Side-chain substitutions in a minibinder against an Actinomyces DUF6457 domain-containing protein

The surface covered by the binder on the DUF6457 domain-containing protein from Actinomyces was largely helical, with aliphatic, aromatic and glycine residues bordered by charged side chains and short stretches of loop. The 72-residue minibinder met it mainly through its second and third helices. All structures and changes in binding described here were computed predictions, not measurements.

Target sequence: MQKHVDDPETTRRTQAFADLLCAELGIDRALAEAVTSPVLATVGQVAHGSARPAGALSAFLAGVALGREAGSSGQDAPSEEQVRATLTRVRETVRRFEEQEAGAGDAGAADPNEPGEPRA

Starting binder sequence: SMTAEELDKLTDEELLKVFLNLLKKAAKKALKELKNTDDGEEKESIIQAFINIAILIMFLYGFYLARKREKQ

In silico complex, binder last:
């Protein structure tokens, strides 16, 4: 699904908190508005499709990717297209990981602490 | 803005402390609201909103950390 949908009360509380955070730090409200819904939707999809901690990590890493782009380009905030492209790559990466796990999951119950396998 | 400009000037450790303090404030606010509410549906909304805010804080921390490092 494309969109993470909270009930209206949760949405209102989330927006109120985000507004307070932006005001306290002087963070551009346009940045917060551009990223909140799509980041939450992406994290929800990652949490359902993969290990649940991967959802939270995905939010941080998406931020890192977009921050690097903004810093390199001299932008104060990412464009809507940059946000969308980065989050699409996150979702595609999760989908490939899920396909890899399904194809490799003959035992299924393996407990890999460190998946440090070489990549091609 | 003045605060956004200050974020770019912080060390990595100072920047982390800023975002950890925000998370602490959000958690304290959520806990205060939970104490004032006996309704289970209201409690779920408070908890889910806190989770959403924690996710946003993690995203923003990653964004400002990387932007700062890229600028210098």
């Amino acid at each position: 699904m494309q969109k993470h949908v909270d009930d209206p009360e949760t949405t209102r509380r989330t927006q109120a908190f985000a507004d307070l955070l932006c005001a306290e730090l002087g963070i551009d409200r346009a940045l917060a508005e551009a990223v909140t819904s799509p980041v939450l939707a992406t994290v929800g999809q990652v949490a359902h499709g993969s290990a649940r901690p991967a959802g939270a990590l995905s939010a941080f890493l998406a931020g890192v990717a977009l921050g690097r782009e903004a810093g390199s380009s001299g932008q104060d905030a990412p464009s809507e297209e940059q946000v969308r492209a980065t989050l699409t790559r996150v979702r595609e990466t999760v989908r490939r990981f899920e396909e890899q796990e399904a194809g490799a999951g003959d035992a299924g119950a393996a407990d890999p602490n460190e998946p440090g396998e070489p990549r091609a | 803005s003045m605060t956004a400009e200050e974020l770019d000037k912080l060390t990595d450790e100072e920047l982390l402390k800023v975002f950890l303090n925000l998370l602490k404030k959000a958690a304290k606010k959520a806990l205060k609201e939970l104490k004032n509410t006996d309704d289970g549906e209201e409690k779920e909304s408070i908890i889910q909103a806190f989770i959403n805010i924690a996710i946003l804080i993690m995203f923003l921390y990653g964004f400002y950390l990387a932007r700062k490092r890229e600028k210098q």

Each round made substitutions in the parent sequence, the best binder found up to that point. They were carried forward only if the variant outperformed that parent.

1. L65F, in helix 3, performed on a par with the parent sequence in silico. The leucine had only grazed target F60, and the phenylalanine found no stable partner. Although binder S1 and L60 gained contacts with target E24 and I27, the larger ring apparently added nothing useful at this peripheral position.

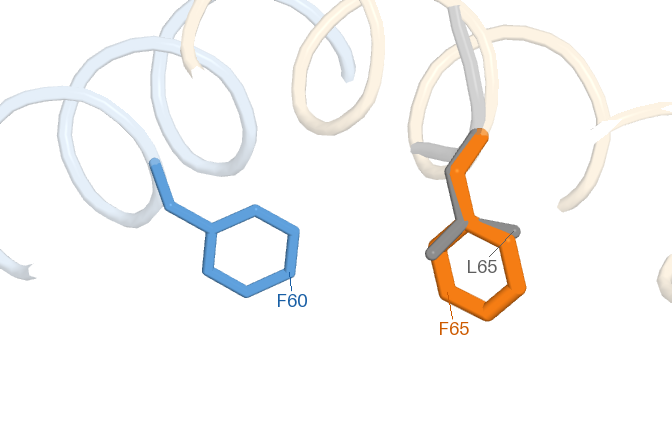
L65F beside target F60, with the old side chain in gray, the new one in orange and target residues in blue. Only one of the repeated predictions is pictured each time, with dashes for its possible hydrogen bonds; the discussion ignores those that don't recur across predictions.

2. N52T and E70L, both in helix 3, together underperformed in silico. Threonine stayed against target T14 and L40 but lacked the asparagine's hydrogen bonds to D6 and T14. Leucine likewise stayed against target R68 and G71, while giving up the glutamate's salt bridge to R68 and hydrogen bond to S72. Lost polar pairing was a plausible cause, though neither substitution could be singled out.

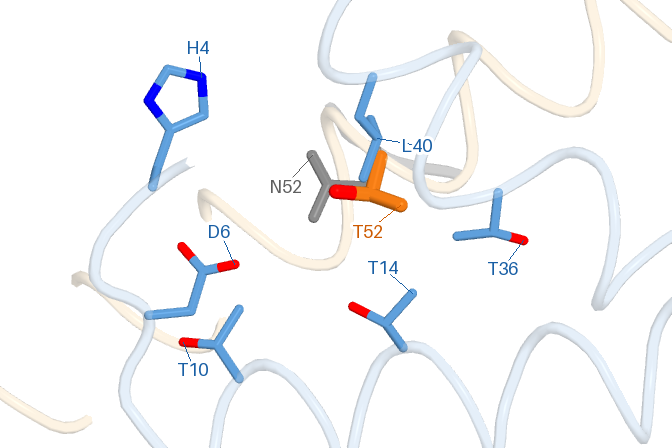
N52T with target D6, T10, T14 and L40.

3. The helix 3 pair M58K and F59Y underperformed in silico by a large margin. In the parent, the methionine lay against target A56, and the phenylalanine sat among target V35, V39, A59, A62, G63 and L66. The variant could not be placed reliably on the target, so its contacts were unknown. Burying a charge or a hydroxyl without a partner is costly, and either may have disrupted this nonpolar patch.

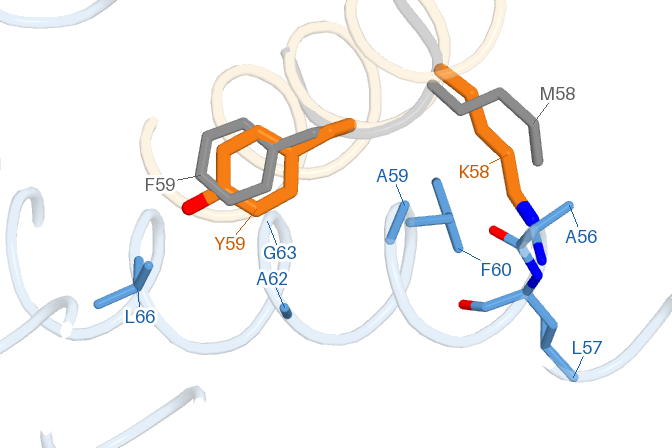
M58K and F59Y overlaid on the parent's pose, with target A56, A59, F60, A62, G63 and L66.

4. A66I, in helix 3, made no appreciable difference in silico. Isoleucine touched the same target residues as alanine, namely V64, G67 and R68, so its extra bulk reached no new partner. Elsewhere, binder S1 and L60 again met target E24 and I27 without evident benefit.

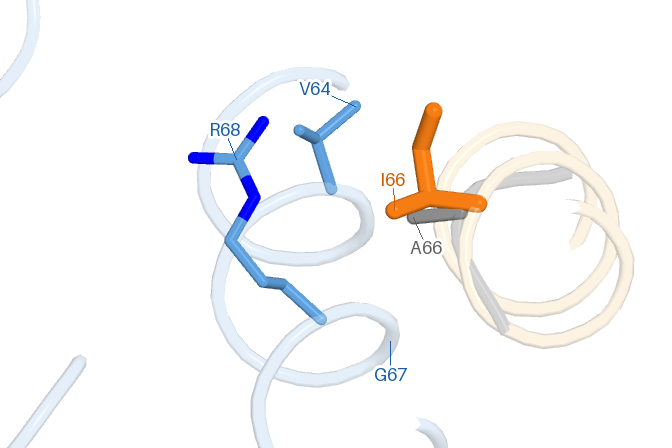
A66I with target V64, G67 and R68.

5. With F63S and K71Y in helix 3, the variant matched the parent sequence in silico. Serine preserved the backbone hydrogen bond and contact with target G63 but lost the ring's reach to L31, L66, G67, A70 and P78. Tyrosine, replacing a lysine that only skimmed target G71, hydrogen-bonded to the backbone of target Q75. Among other shifts, binder L56 gained target T36 and L40, and binder N52 lost its bond to target D6. Gains may have offset losses.

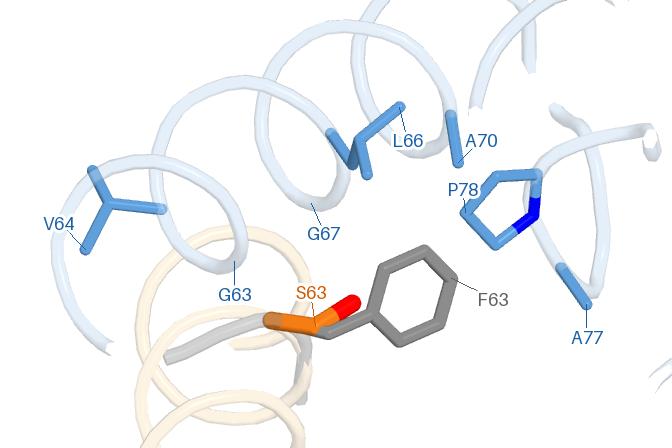
F63S with target G63, L66, G67, A70 and P78.

6. K29I, in helix 2, outperformed the starting design in silico and was carried forward in the new parent sequence. Both side chains rested against target F17, so no new contact explained the gain. A branched hydrocarbon probably suited the aromatic ring better than a flexible lysine, whose charge favors exposure to water.

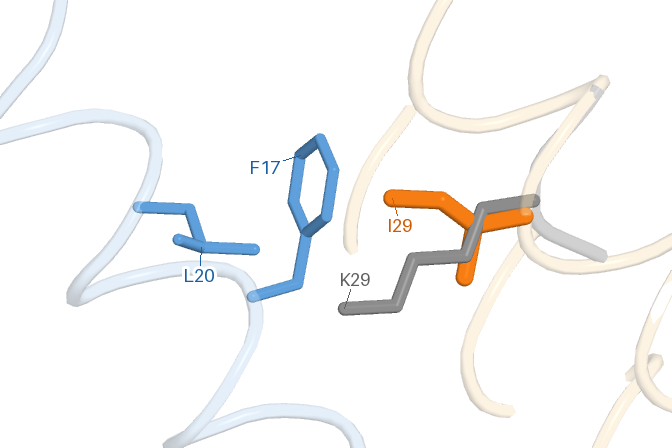
K29I with target F17 and L20.

7. Combining F63H with E70D in helix 3 gave a variant that underperformed in silico. Histidine retained much of the phenylalanine's footprint and added a hydrogen bond to the backbone of target G67, but no longer reached A70 or P78. The shorter aspartate hydrogen-bonded to target S72 and lost G71, while binder R67 released the backbone of target D76. The new polar bonds apparently did not repay these losses, although the two substitutions were not separated.

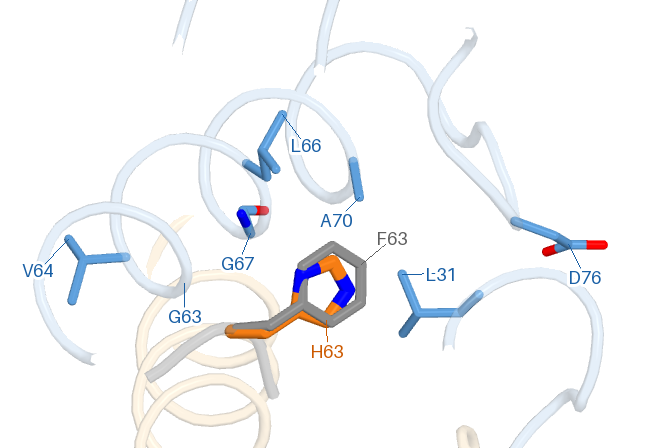
F63H with target L31, G63, L66, G67, A70 and D76.

8. A66I, now made in the parent carrying K29I, underperformed in silico. Position 66 again met target V64, G67 and R68 with either side chain, and the only loss was the contact between binder E70 and target S72. The contacts did not clearly explain the difference from round 4, but the added bulk helped in neither background.

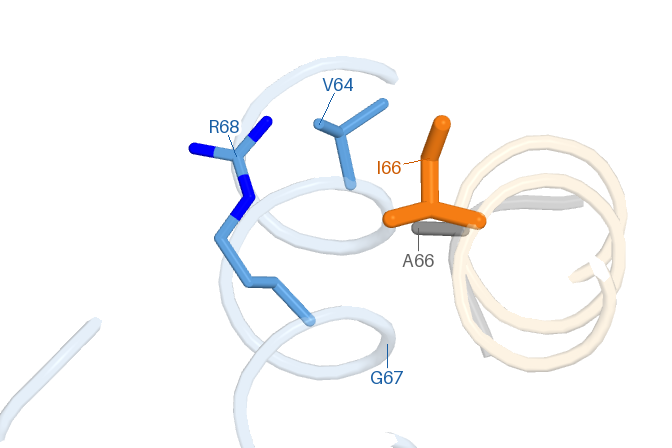
A66I shown against target V64, G67 and R68.

9. Introduced together in helix 3, S45A and L56I underperformed in silico. Alanine, lacking a hydroxyl, exchanged the serine's hydrogen bonds to target T10 and R13 for simple contact with E9. Isoleucine faced target T36, V39 and L40, whereas leucine had faced A18 and L21. Either the missing hydrogen bonds or the altered branching could have been responsible.

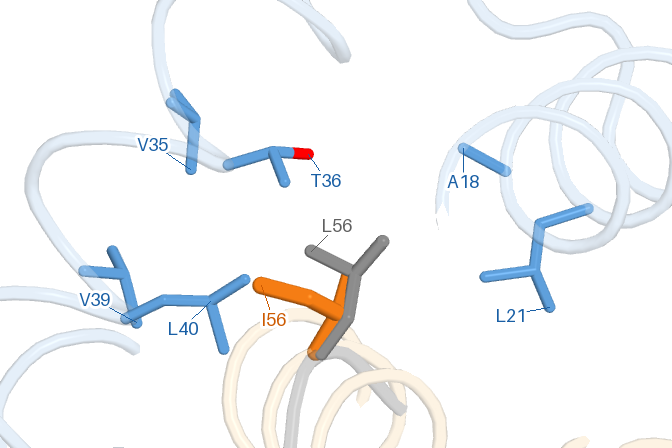
L56I with target A18, L21, T36, V39 and L40.

10. A26L in helix 2, paired with F63A in helix 3, underperformed the parent sequence in silico. Leucine kept target F17 and extended to L20, but alanine at position 63 held only target G63, vacating the surface from L66 to P78 that the ring had touched. Binder F59 and R67 also lost target V35 and A70, respectively. Removal of the ring was a plausible cause, though round 5 had tolerated it alongside a different substitution.

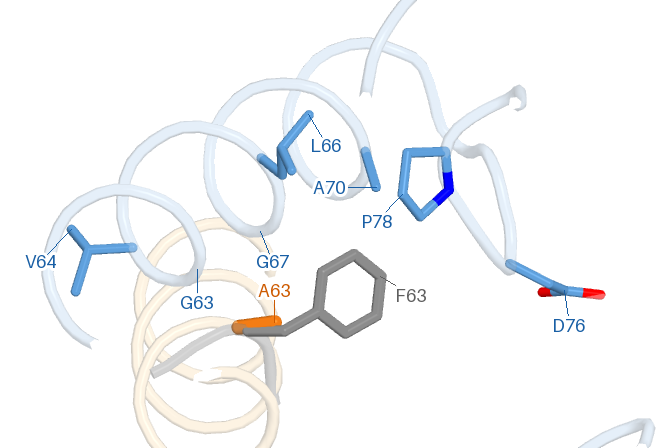
F63A with target G63, L66, G67, A70 and P78.

11. M2Y, in the binder's N-terminal loop, left performance in silico essentially unchanged. The backbone hydrogen bond to target E24 persisted, while that to G26 disappeared. This position engaged the target through its main chain, which may explain why the side chain mattered little here.

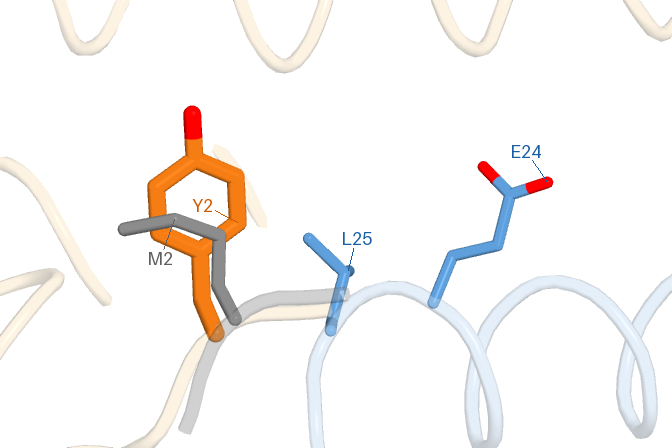
M2Y with target E24 and L25.

12. On its own, N52I in helix 3 underperformed in silico. Isoleucine maintained contact with target T14 and L40 but could not reproduce the amide's hydrogen bonds to D6 and T14. Threonine had lost the same bonds in round 2, suggesting that this site needed a polar group with the reach and geometry of asparagine.

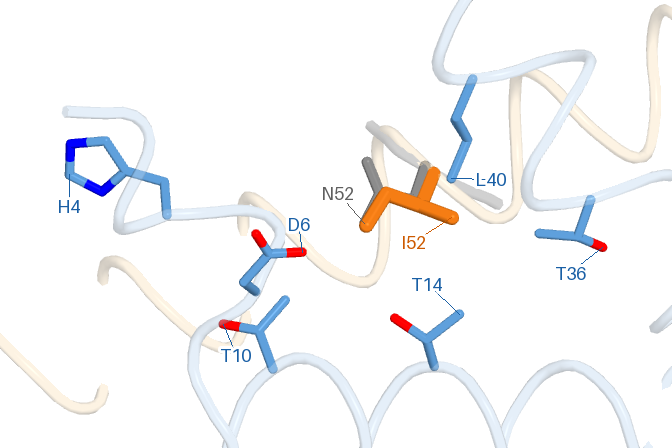
N52I with target D6, T10, T14 and L40.

13. The variant bearing S45N and R67Y, toward opposite ends of helix 3, underperformed in silico. Asparagine hydrogen-bonded to target D7 and T10 but lost the serine's bonds to R13 and the T10 backbone. Tyrosine lay along target G67, A70 and G71 and bonded to the backbone of Q75 in place of D76, while binder E70 lost target S72. Removing a positive charge near the acidic D76 may have contributed, as may the rearrangement around position 45.

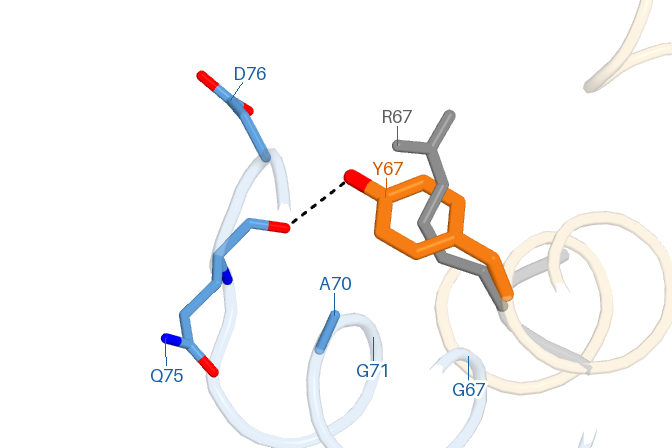
R67Y with target G67, A70, G71, Q75 and D76.

14. M2Y in the N-terminal loop and F59M in helix 3 jointly outperformed the parent sequence in silico, and both were carried forward. Tyrosine behaved as in round 11, where it had been neutral in the same parent, pointing to F59M as the source of the gain, alone or in concert with it. Methionine retained only target V39 and A59 from the phenylalanine's pocket. Meanwhile, binder L56, M58 and R67 gained target L40, F60 and the Q75 backbone, respectively, and some contacts with target L21, I27 and R68 lapsed. A flexible yet nonpolar side chain may have let the helix settle more favorably.

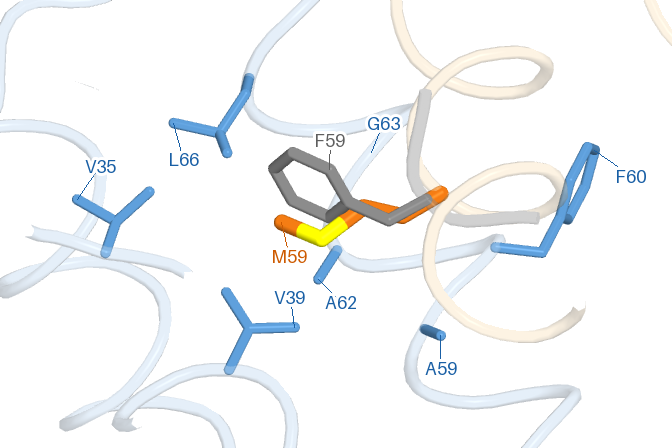
F59M with target V35, V39, A59, F60, A62, G63 and L66.

15. E42H and I53V, both in helix 3, were together neutral in silico. Histidine traded the salt bridge with target R13 for a hydrogen bond and contact with E9, which binder S45 now also touched. Valine still reached target F17, as isoleucine had. The variant thus appeared to swap comparable polar interactions while keeping the ring covered.

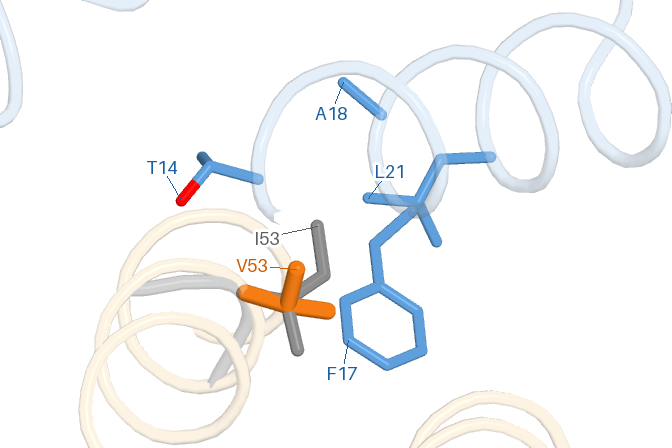
I53V with target T14, F17, A18 and L21.

16. When F19Y in helix 2 accompanied I46K in helix 3, the design underperformed in silico. Tyrosine preserved the contact with target L25, whereas lysine placed a positive charge beside target R13, where isoleucine had offered only hydrocarbon. Binder E42 lost its salt bridge to R13, and binder I29 and L22 parted from target F17 and E24, despite gains at target T10 and D76. Charge repulsion was the likelier explanation, but an effect of F19Y was not excluded.

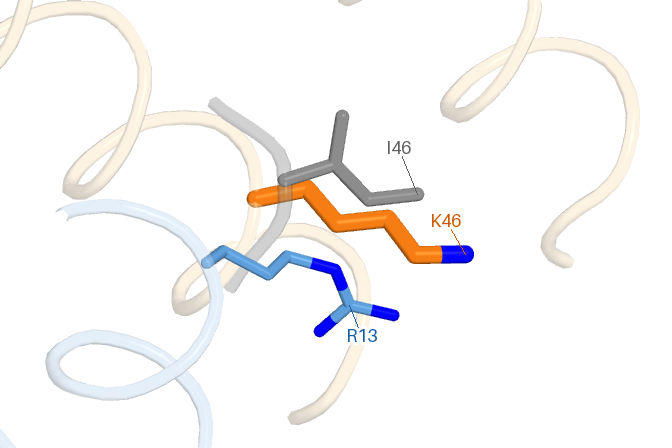
I46K with target R13.

17. E42D, in helix 3, finished level with the parent sequence in silico. The shorter aspartate scarcely reached target R13, and the glutamate's salt bridge was lost. Together with round 15, this suggested that the ion pair contributed little, as is common where water competes for both charges.

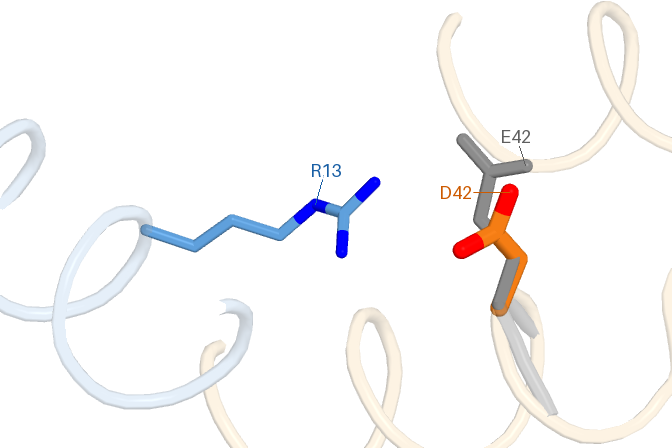
E42D with target R13.

The best design was the parent established in round 14, which carried M2Y, K29I and F59M. It far outperformed the starting design in silico, and its interface was predicted with confidence.

Final binder sequence: SYTAEELDKLTDEELLKVFLNLLKKAAKIALKELKNTDDGEEKESIIQAFINIAILIMMLYGFYLARKREKQ

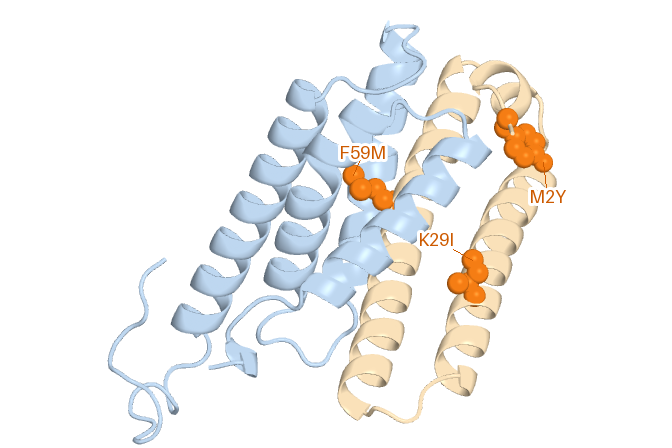
The whole final complex, with the target in pale blue, the binder in pale orange and side chains that differ from the start as orange spheres.

Overall, the predictions favored a binder that laid a nonpolar helical face along this target. Binder I53, I55, L56, I57, M58, M59 and Y61 covered target F17, L21, T36, V39, L40, V43, A56, A59 and F60, supported by binder F19, L22, A26 and I29 from helix 2. The gains in predicted binding were associated with a branched hydrophobic residue at position 29 and a flexible one at position 59. Phenylalanine remained the preferred choice at position 63, over target G63 and G67, although serine was tolerated there alongside K71Y.

Among the polar positions, the predictions most clearly favored asparagine at 52, hydrogen-bonded to target T14. Serine at 45, arginine at 67 and glutamate at 70 also appeared worth retaining, on the weaker evidence of paired substitutions, whereas positions 2, 42 and 65 tolerated the changes tried. The predictions argued against extra bulk at position 66 and, again from paired substitutions, against charged or more polar side chains at 58 and 59 together and a positive charge at 46 beside target R13.